# A nanobody against Paracoccus 4a-hydroxytetrahydrobiopterin dehydratase

Target, 4a-hydroxytetrahydrobiopterin dehydratase from Paracoccus: MTTPDQPGGLLSEAQVQARLDGLDGWGPSADGKAIARRFNVKGYARAVELANLAAWLGNQLNHHADIRFGWGYCEVSFTSHDAGGLTERDLDGARRLNRVLAEAGTRDA

Starting nanobody, numbered sequentially along the chain: QVQLVESGGGLVQVGGSLRLSCVVSGSSFSFSVIGWYRQAPGKRREMVADILGASMINYAGSVKGRFTISRDNAKKTSYLQMNNVKPEDTGVYYCRLLGLGIYWGQGTQVTVSS

Backbone model:
């Protein structure tokens, strides 16, 4: 039986890539210490709504993304500063954001 | 123009049940976080429950197991089912929407009598 590398801690590059393969739209930062997804949305109001939703999600998870948005986009980035890179919390944040948006966004658009 | 209208408040006996409704207009409902908050006299407004999509539901510890939040996106309505109510559940219940901004309804009074 294999155990995860560094449970609750820093994920290896292989572990991150394996998780990203199943995680639509998310990719690693250049230094590999963060993951991000840029959401393309209609106009500024949708970008603000997405930013508020992502911020709310961060509070629920007690794990907060950096969020950047402008006209037509919102970019959400996760990293675990206390670990110096990516942990399961980052991947879980990304996965949950994707799930919530899939459940919500297609019917009101 | 975003509007939230709560209804369903009233007098309920200890141990009884009551269902609150919040109808939302002027907003993208499905993409929004809907919450219920309450405020007793002299106390701060506190979160009771909130919901996003189908899978992110949270309850305050004091109501978990007794209250159920739900939403009907077709009707742009959230419900708070209050079961086994206690005197400490007395207060004004507010619906809250987080979307483009934060919006509140005017509140509906719930009074639990012994």
């Amino acid at each position: 039986m294999t155990t995860p590398d560094q449970p609750g801690g820093l994920l290896s590059e292989a572990q991150v890539q394996a998780r990203l393969d199943g995680l639509d739209g998310w990719g690693p930062s250049a230094d590999g210490k963060a993951i991000a997804r840029r959401f393309n949305v209609k106009g500024y109001a949708r970008a603000v709504e997405l930013a508020n939703l992502a911020a709310w999600l961060g509070n629920q998870l007690n794990h907060h993304a950096d969020i950047r948005f402008g006209w037509g986009y919102c970019e959400v980035s996760f990293t675990s500063h206390d670990a110096g890179g990516l942990t399961e919390r980052d991947l879980d944040g990304a996965r949950r954001l994707n799930r919530v948006l899939a459940e919500a966004g297609t019917r009101d658009a | 123009q975003v509007q939230l209208v709560e209804s369903g408040g009233g007098l309920v006996q200890v141990g009884g049940s009551l269902r609150l409704s919040c109808v939302v207009s002027g907003s993208s409902f499905s993409f929004s976080v809907i919450g219920w908050y309450r405020q007793a006299p002299g106390k701060r407004r506190e979160m009771v429950a909130d919901i996003l999509g189908a899978s992110m539901i949270n309850y305050a510890g004091s109501v978990k197991g007794r209250f159920t939040i739900s939403r009907d996106n077709a009707k742009k309505t959230s419900y708070l089912q209050m079961n086994n109510v206690k005197p400490e559940d007395t207060g004004v219940y507010y619906c809250r929407l987080l979307g483009l901004g934060i919006y509140w309804g005017q509140g509906t009074q719930v009074t639990v009598s012994s």

All structures and mutational effects here were computed, not measured by experiment.

## CDR1 and CDR3

Mutant S30L had lower predicted affinity for the target than its parent, the starting design. In CDR1, the binder's Ser30 had hydrogen-bonded to target Asp108. Leucine cannot make that bond, which may explain why the mutant could not be placed reliably on the target.

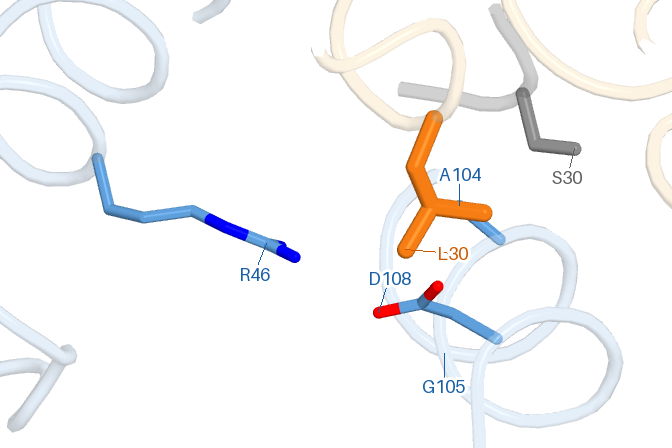
S30L near target Arg46, Ala104, Gly105 and Asp108, with the old side chain gray, the new one orange and target residues blue. Here and below, any dashes link polar atoms that lie close in one sampled model; the text counts only contacts that most of the models share.

With S28N in place, the binder was predicted to hold the target about as before. Its Ser28 had only grazed target Arg46, Glu49 and Asp108, and asparagine still brushed Arg46 and Glu49. This charged edge seemed to accept either polar residue, and serine was kept.

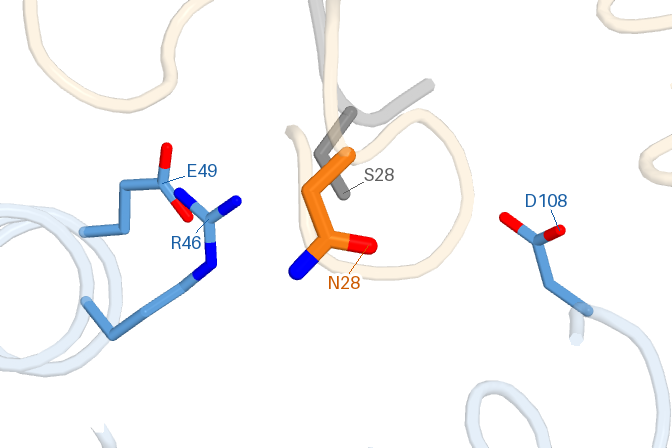
S28N beside target Arg46, Glu49 and Asp108.

The G99Y mutation reduced predicted binding. In CDR3, the backbone of binder Gly99 had hydrogen-bonded to target Asn52, whereas the tyrosine mutant had no dependable pose. A backbone lying that close to the target may leave little room for a ring.

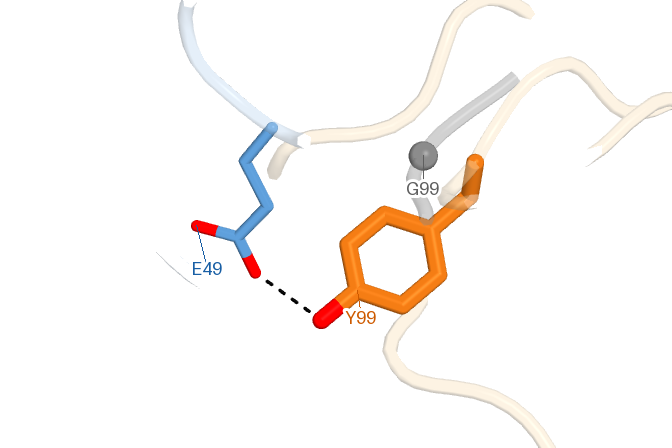
G99Y near target Glu49.

The predicted affinity of S28G trailed the parent's, and its binding geometry was uncertain. The light contacts of binder Ser28 hardly explained this. Since asparagine had been tolerated, glycine may have made CDR1 too flexible.

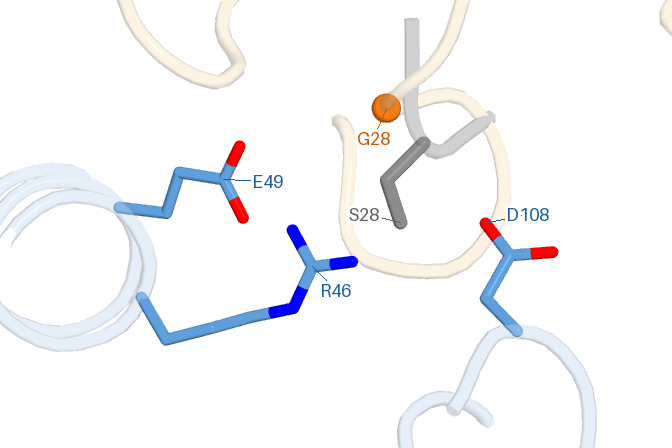
S28G laid onto the parent's pose, with target Arg46, Glu49 and Asp108.

For L100F, predicted affinity was higher than the parent's. Like the leucine before it, binder Phe100 rested against target Ala45 and Val48 and kept a backbone hydrogen bond to Asn52. The broader ring plausibly covered these small hydrophobic side chains better, although binder Phe31 lost its packing against target Glu49 and Leu50. This mutant became the parent.

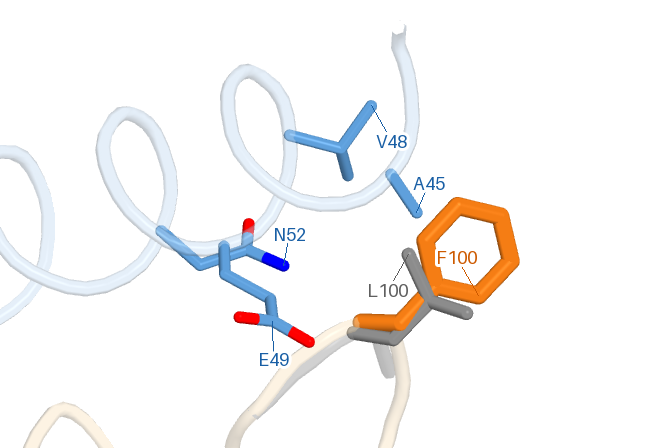
L100F among target Ala45, Val48, Glu49 and Asn52.

## Around target Trp56 and the neighboring loops

Once N58A was introduced, the binder was predicted to bind more tightly. In CDR2, its Asn58 had hydrogen-bonded to target Gln60, which alanine scarcely reached. The contacts did not explain the gain, though an exposed hydrogen bond can be worth little when water competes for it. N58A was carried forward alongside L100F.

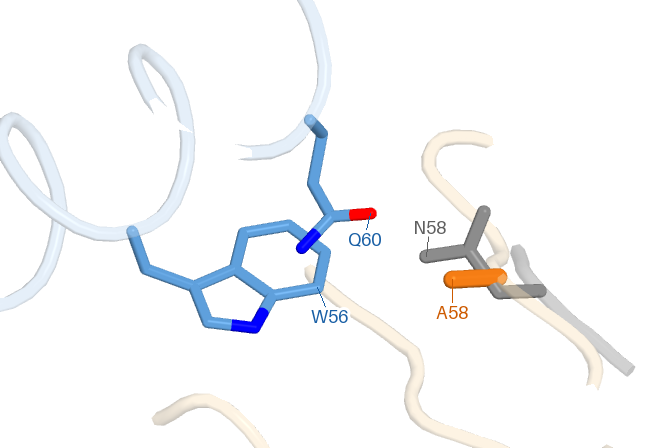
N58A beside target Trp56 and Gln60.

V33L sharply reduced predicted binding. Binder Val33, in CDR1, had packed against target Trp56, and with leucine no credible pose emerged. Both residues are hydrophobic, so the likely problem was shape, with the longer side chain crowding the indole ring.

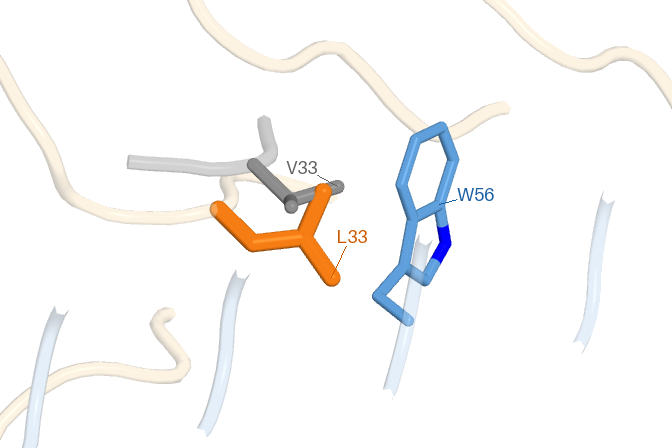
V33L against target Trp56.

The affinity computed for F31V fell short of the parent's. The binder's Phe31 had lain against target Leu101 and Thr106, while valine made only glancing contact with Glu49, Leu53 and Ala104. It was apparently too short to fill the space the CDR1 ring had occupied.

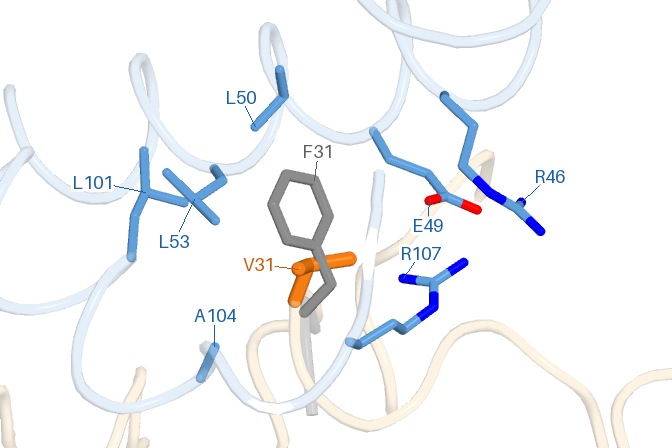
F31V among target residues including Glu49, Leu53, Leu101 and Ala104.

The double mutant L98T/G99T had far lower predicted affinity than the parent and no reliable pose. In CDR3, binder Leu98 had packed against target Asn52 and Trp56, and Gly99 had bonded to Asn52 through its backbone. Threonine could have thinned the packing at one position and crowded the other, but the effects could not be separated.

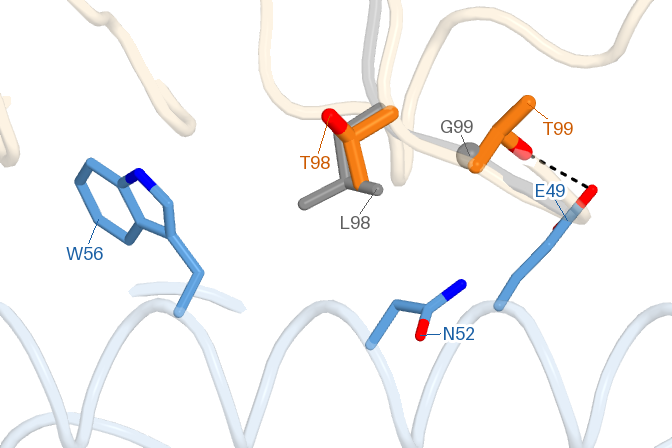
L98T and G99T near target Glu49, Asn52 and Trp56.

With L98N alone, the binder was predicted to hold the target much more loosely. Its Asn98 lost leucine's contact with target Trp56 and only skimmed Asn52. Asparagine is close to leucine in size but polar, which suggested that this position needed a hydrocarbon surface to lay against the tryptophan.

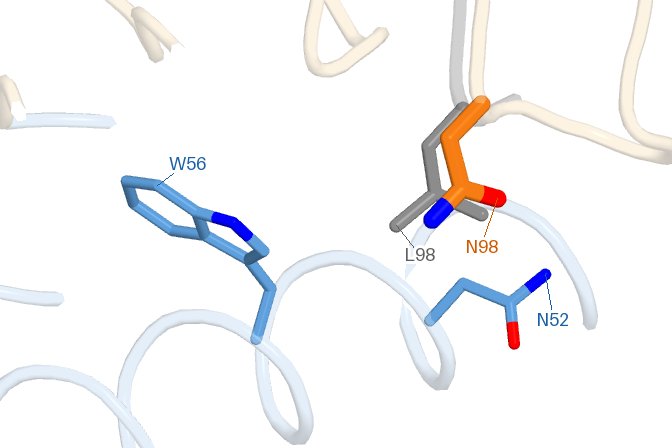
L98N beside target Asn52 and Trp56.

## CDR2 and CDR1 along the target's C-terminal helix

The modelled effect of M56L was to weaken binding. Binder Met56 had stretched across target Trp56, Leu57, Gln60 and Val100, of which leucine retained Trp56 and Val100. Nearby, binder Ala54 lost its packing on target Glu103, and Ser55 lost its hydrogen bonds to that residue. Methionine's flexible, unbranched chain probably fitted this surface in a way that also kept CDR2 seated.

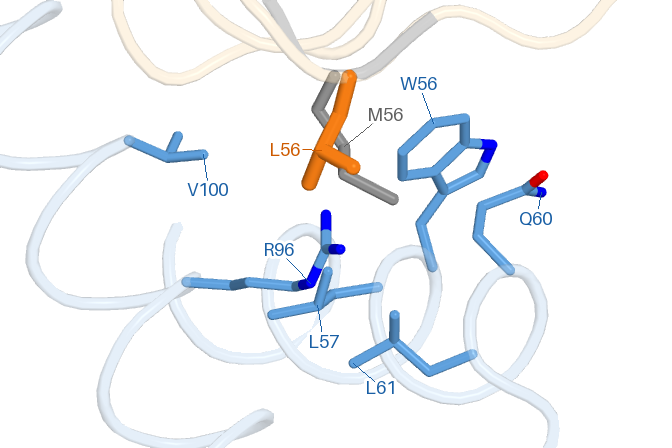
M56L among target Trp56, Leu57, Gln60, Arg96 and Val100.

The predicted affinity of D50H/G53R lagged far behind the parent's, and its placement was uncertain. In CDR2, binder Asp50 had packed against target Trp56, while Gly53 lay just within reach of Val100 and Glu103. Either larger side chain might have clashed, or losing glycine might have strained the loop; neither mutation was tested alone.

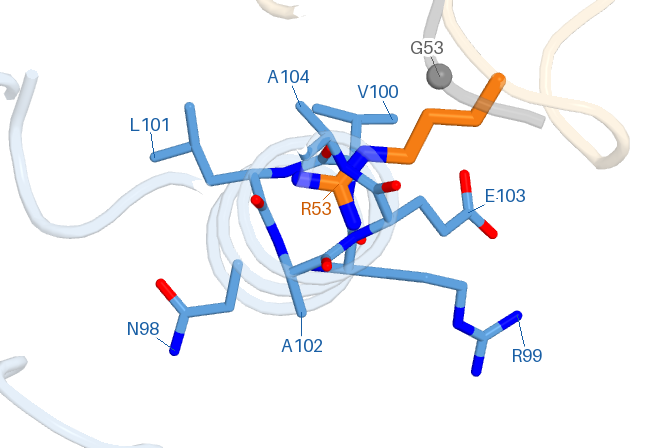
G53R laid onto the parent's pose, near target Arg99, Val100, Glu103 and Ala104.

Mutant S30N/A54Y showed higher predicted affinity than the parent. By this stage binder Ser30 rested against target Ala104, and asparagine kept that contact while adding a hydrogen bond to the Ala104 backbone. Binder Tyr54, like the alanine it replaced, packed on target Glu103 and bonded to it through the main chain. The new bond or the larger ring could have helped, but neither could be credited separately. Both mutations joined the parent.

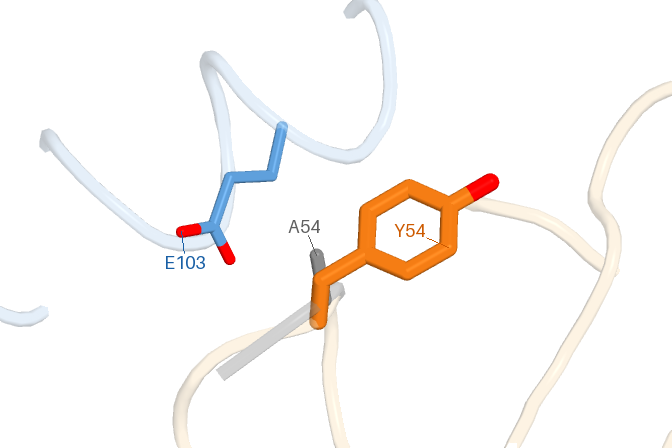
A54Y beside target Glu103.

Once N30F was made, predicted binding became much looser. Binder Phe30 still lay against target Ala104 but could not hydrogen-bond to its backbone, and new packing between binder Phe31 and target Leu53 did not compensate. Together with S30L, this suggested that position 30 suited a small polar side chain better than a bulky hydrophobic one.

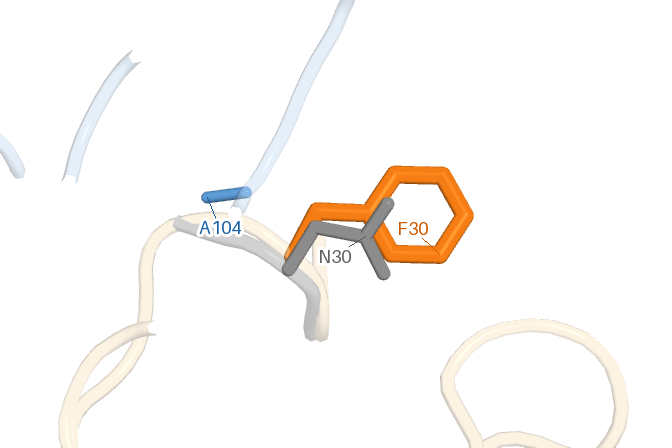
N30F against target Ala104.

## Near target Asn52 and Glu103

Combining G53P and G99L greatly reduced predicted binding and left no trustworthy pose. Binder Gly53 had lightly touched target Val100 and Glu103, and Gly99 had made the backbone bond to Asn52. Proline restricts the backbone and leucine adds bulk, so either could have displaced its loop, although their separate effects remained unknown.

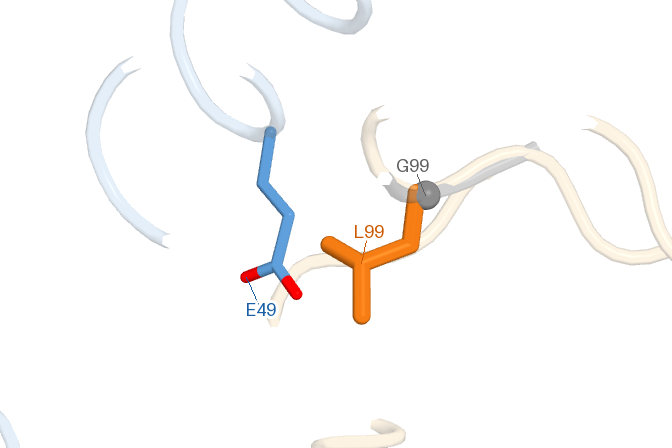
G99L laid onto the parent's pose, near target Glu49.

The affinity predicted for N30D/F100S was far below the parent's. Binder Asp30 stayed against target Ala104 but traded the hydrogen bond to its backbone for a salt bridge with Arg46. Binder Ser100 kept contact with target Ala45 while losing Val48 and the backbone bond to Asn52. Elsewhere, binder Phe31 gained target Leu53, and binder Met56 lost Gln60 and Arg96. Removing the ring was a plausible cause, but the aspartate may also have contributed.

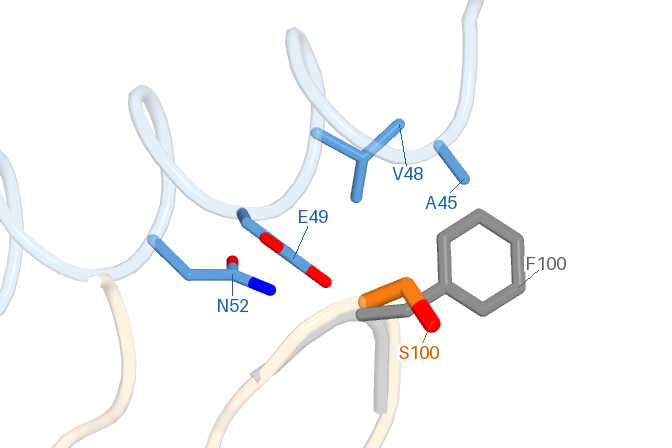
F100S among target Ala45, Val48, Glu49 and Asn52.

For S55L, predicted affinity was much lower than the parent's. Binder Ser55 had hydrogen-bonded to target Glu103 through both backbone and hydroxyl, whereas leucine merely brushed Arg99 and Glu103. The neighboring binder Met56 also lost contact with target Val100. A small hydrogen-bond donor seemed to anchor CDR2 at this carboxylate in a way leucine could not.

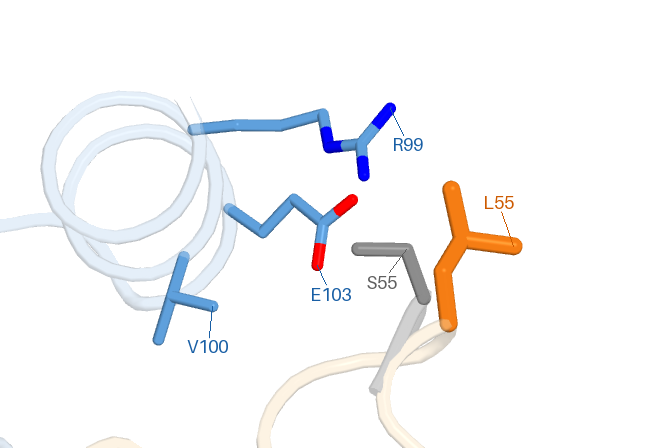
S55L near target Arg99, Val100 and Glu103.

## The resulting complex

The best design carried S30N, A54Y, N58A and L100F. It was predicted to bind far better than the starting nanobody, with a confidently modelled interface.

Final sequence: QVQLVESGGGLVQVGGSLRLSCVVSGSSFNFSVIGWYRQAPGKRREMVADILGYSMIAYAGSVKGRFTISRDNAKKTSYLQMNNVKPEDTGVYYCRLLGFGIYWGQGTQVTVSS

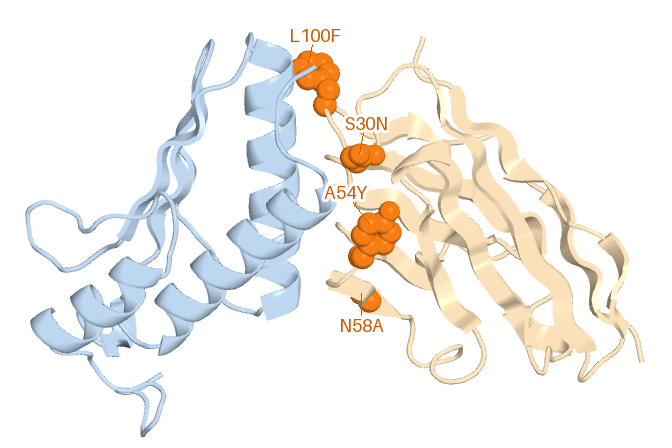
The whole final complex, with the target pale blue, the binder pale orange and the side chains that differ from the start as orange spheres.

## What the target wants from a binder

The predictions favored close, shape-matched packing around target Trp56, supplied by binder Val33, Asp50, Leu52, Met56 and Leu98. They preferred compact valine at 33, flexible methionine at 56 and hydrophobic leucine at 98, while Leu52 was never varied. Aromatic rings were favored at binder position 31, against target Leu101, Ala104 and Thr106, and at position 100, over target Ala45 and Val48.

Polar anchors surrounded this core. The backbones of binder Gly99 and Phe100 bonded to target Asn52, binder Ser55 and the Tyr54 backbone to Glu103, and binder Asn30 to the Ala104 backbone. Asn30 and Tyr54 were favored as a pair. Binder Ser28 bonded to target Glu49 in the final model, though asparagine had served about as well earlier, and alanine was preferred to asparagine at binder position 58.

On the binder, the predictions argued against bulky hydrophobic residues at 30 and 55, glycine at 28, a smaller side chain at 31, leucine at 33 or 56, and a polar residue at 98. They also favored keeping Gly99 and, less certainly, Asp50 and Gly53, which were changed only in double mutants.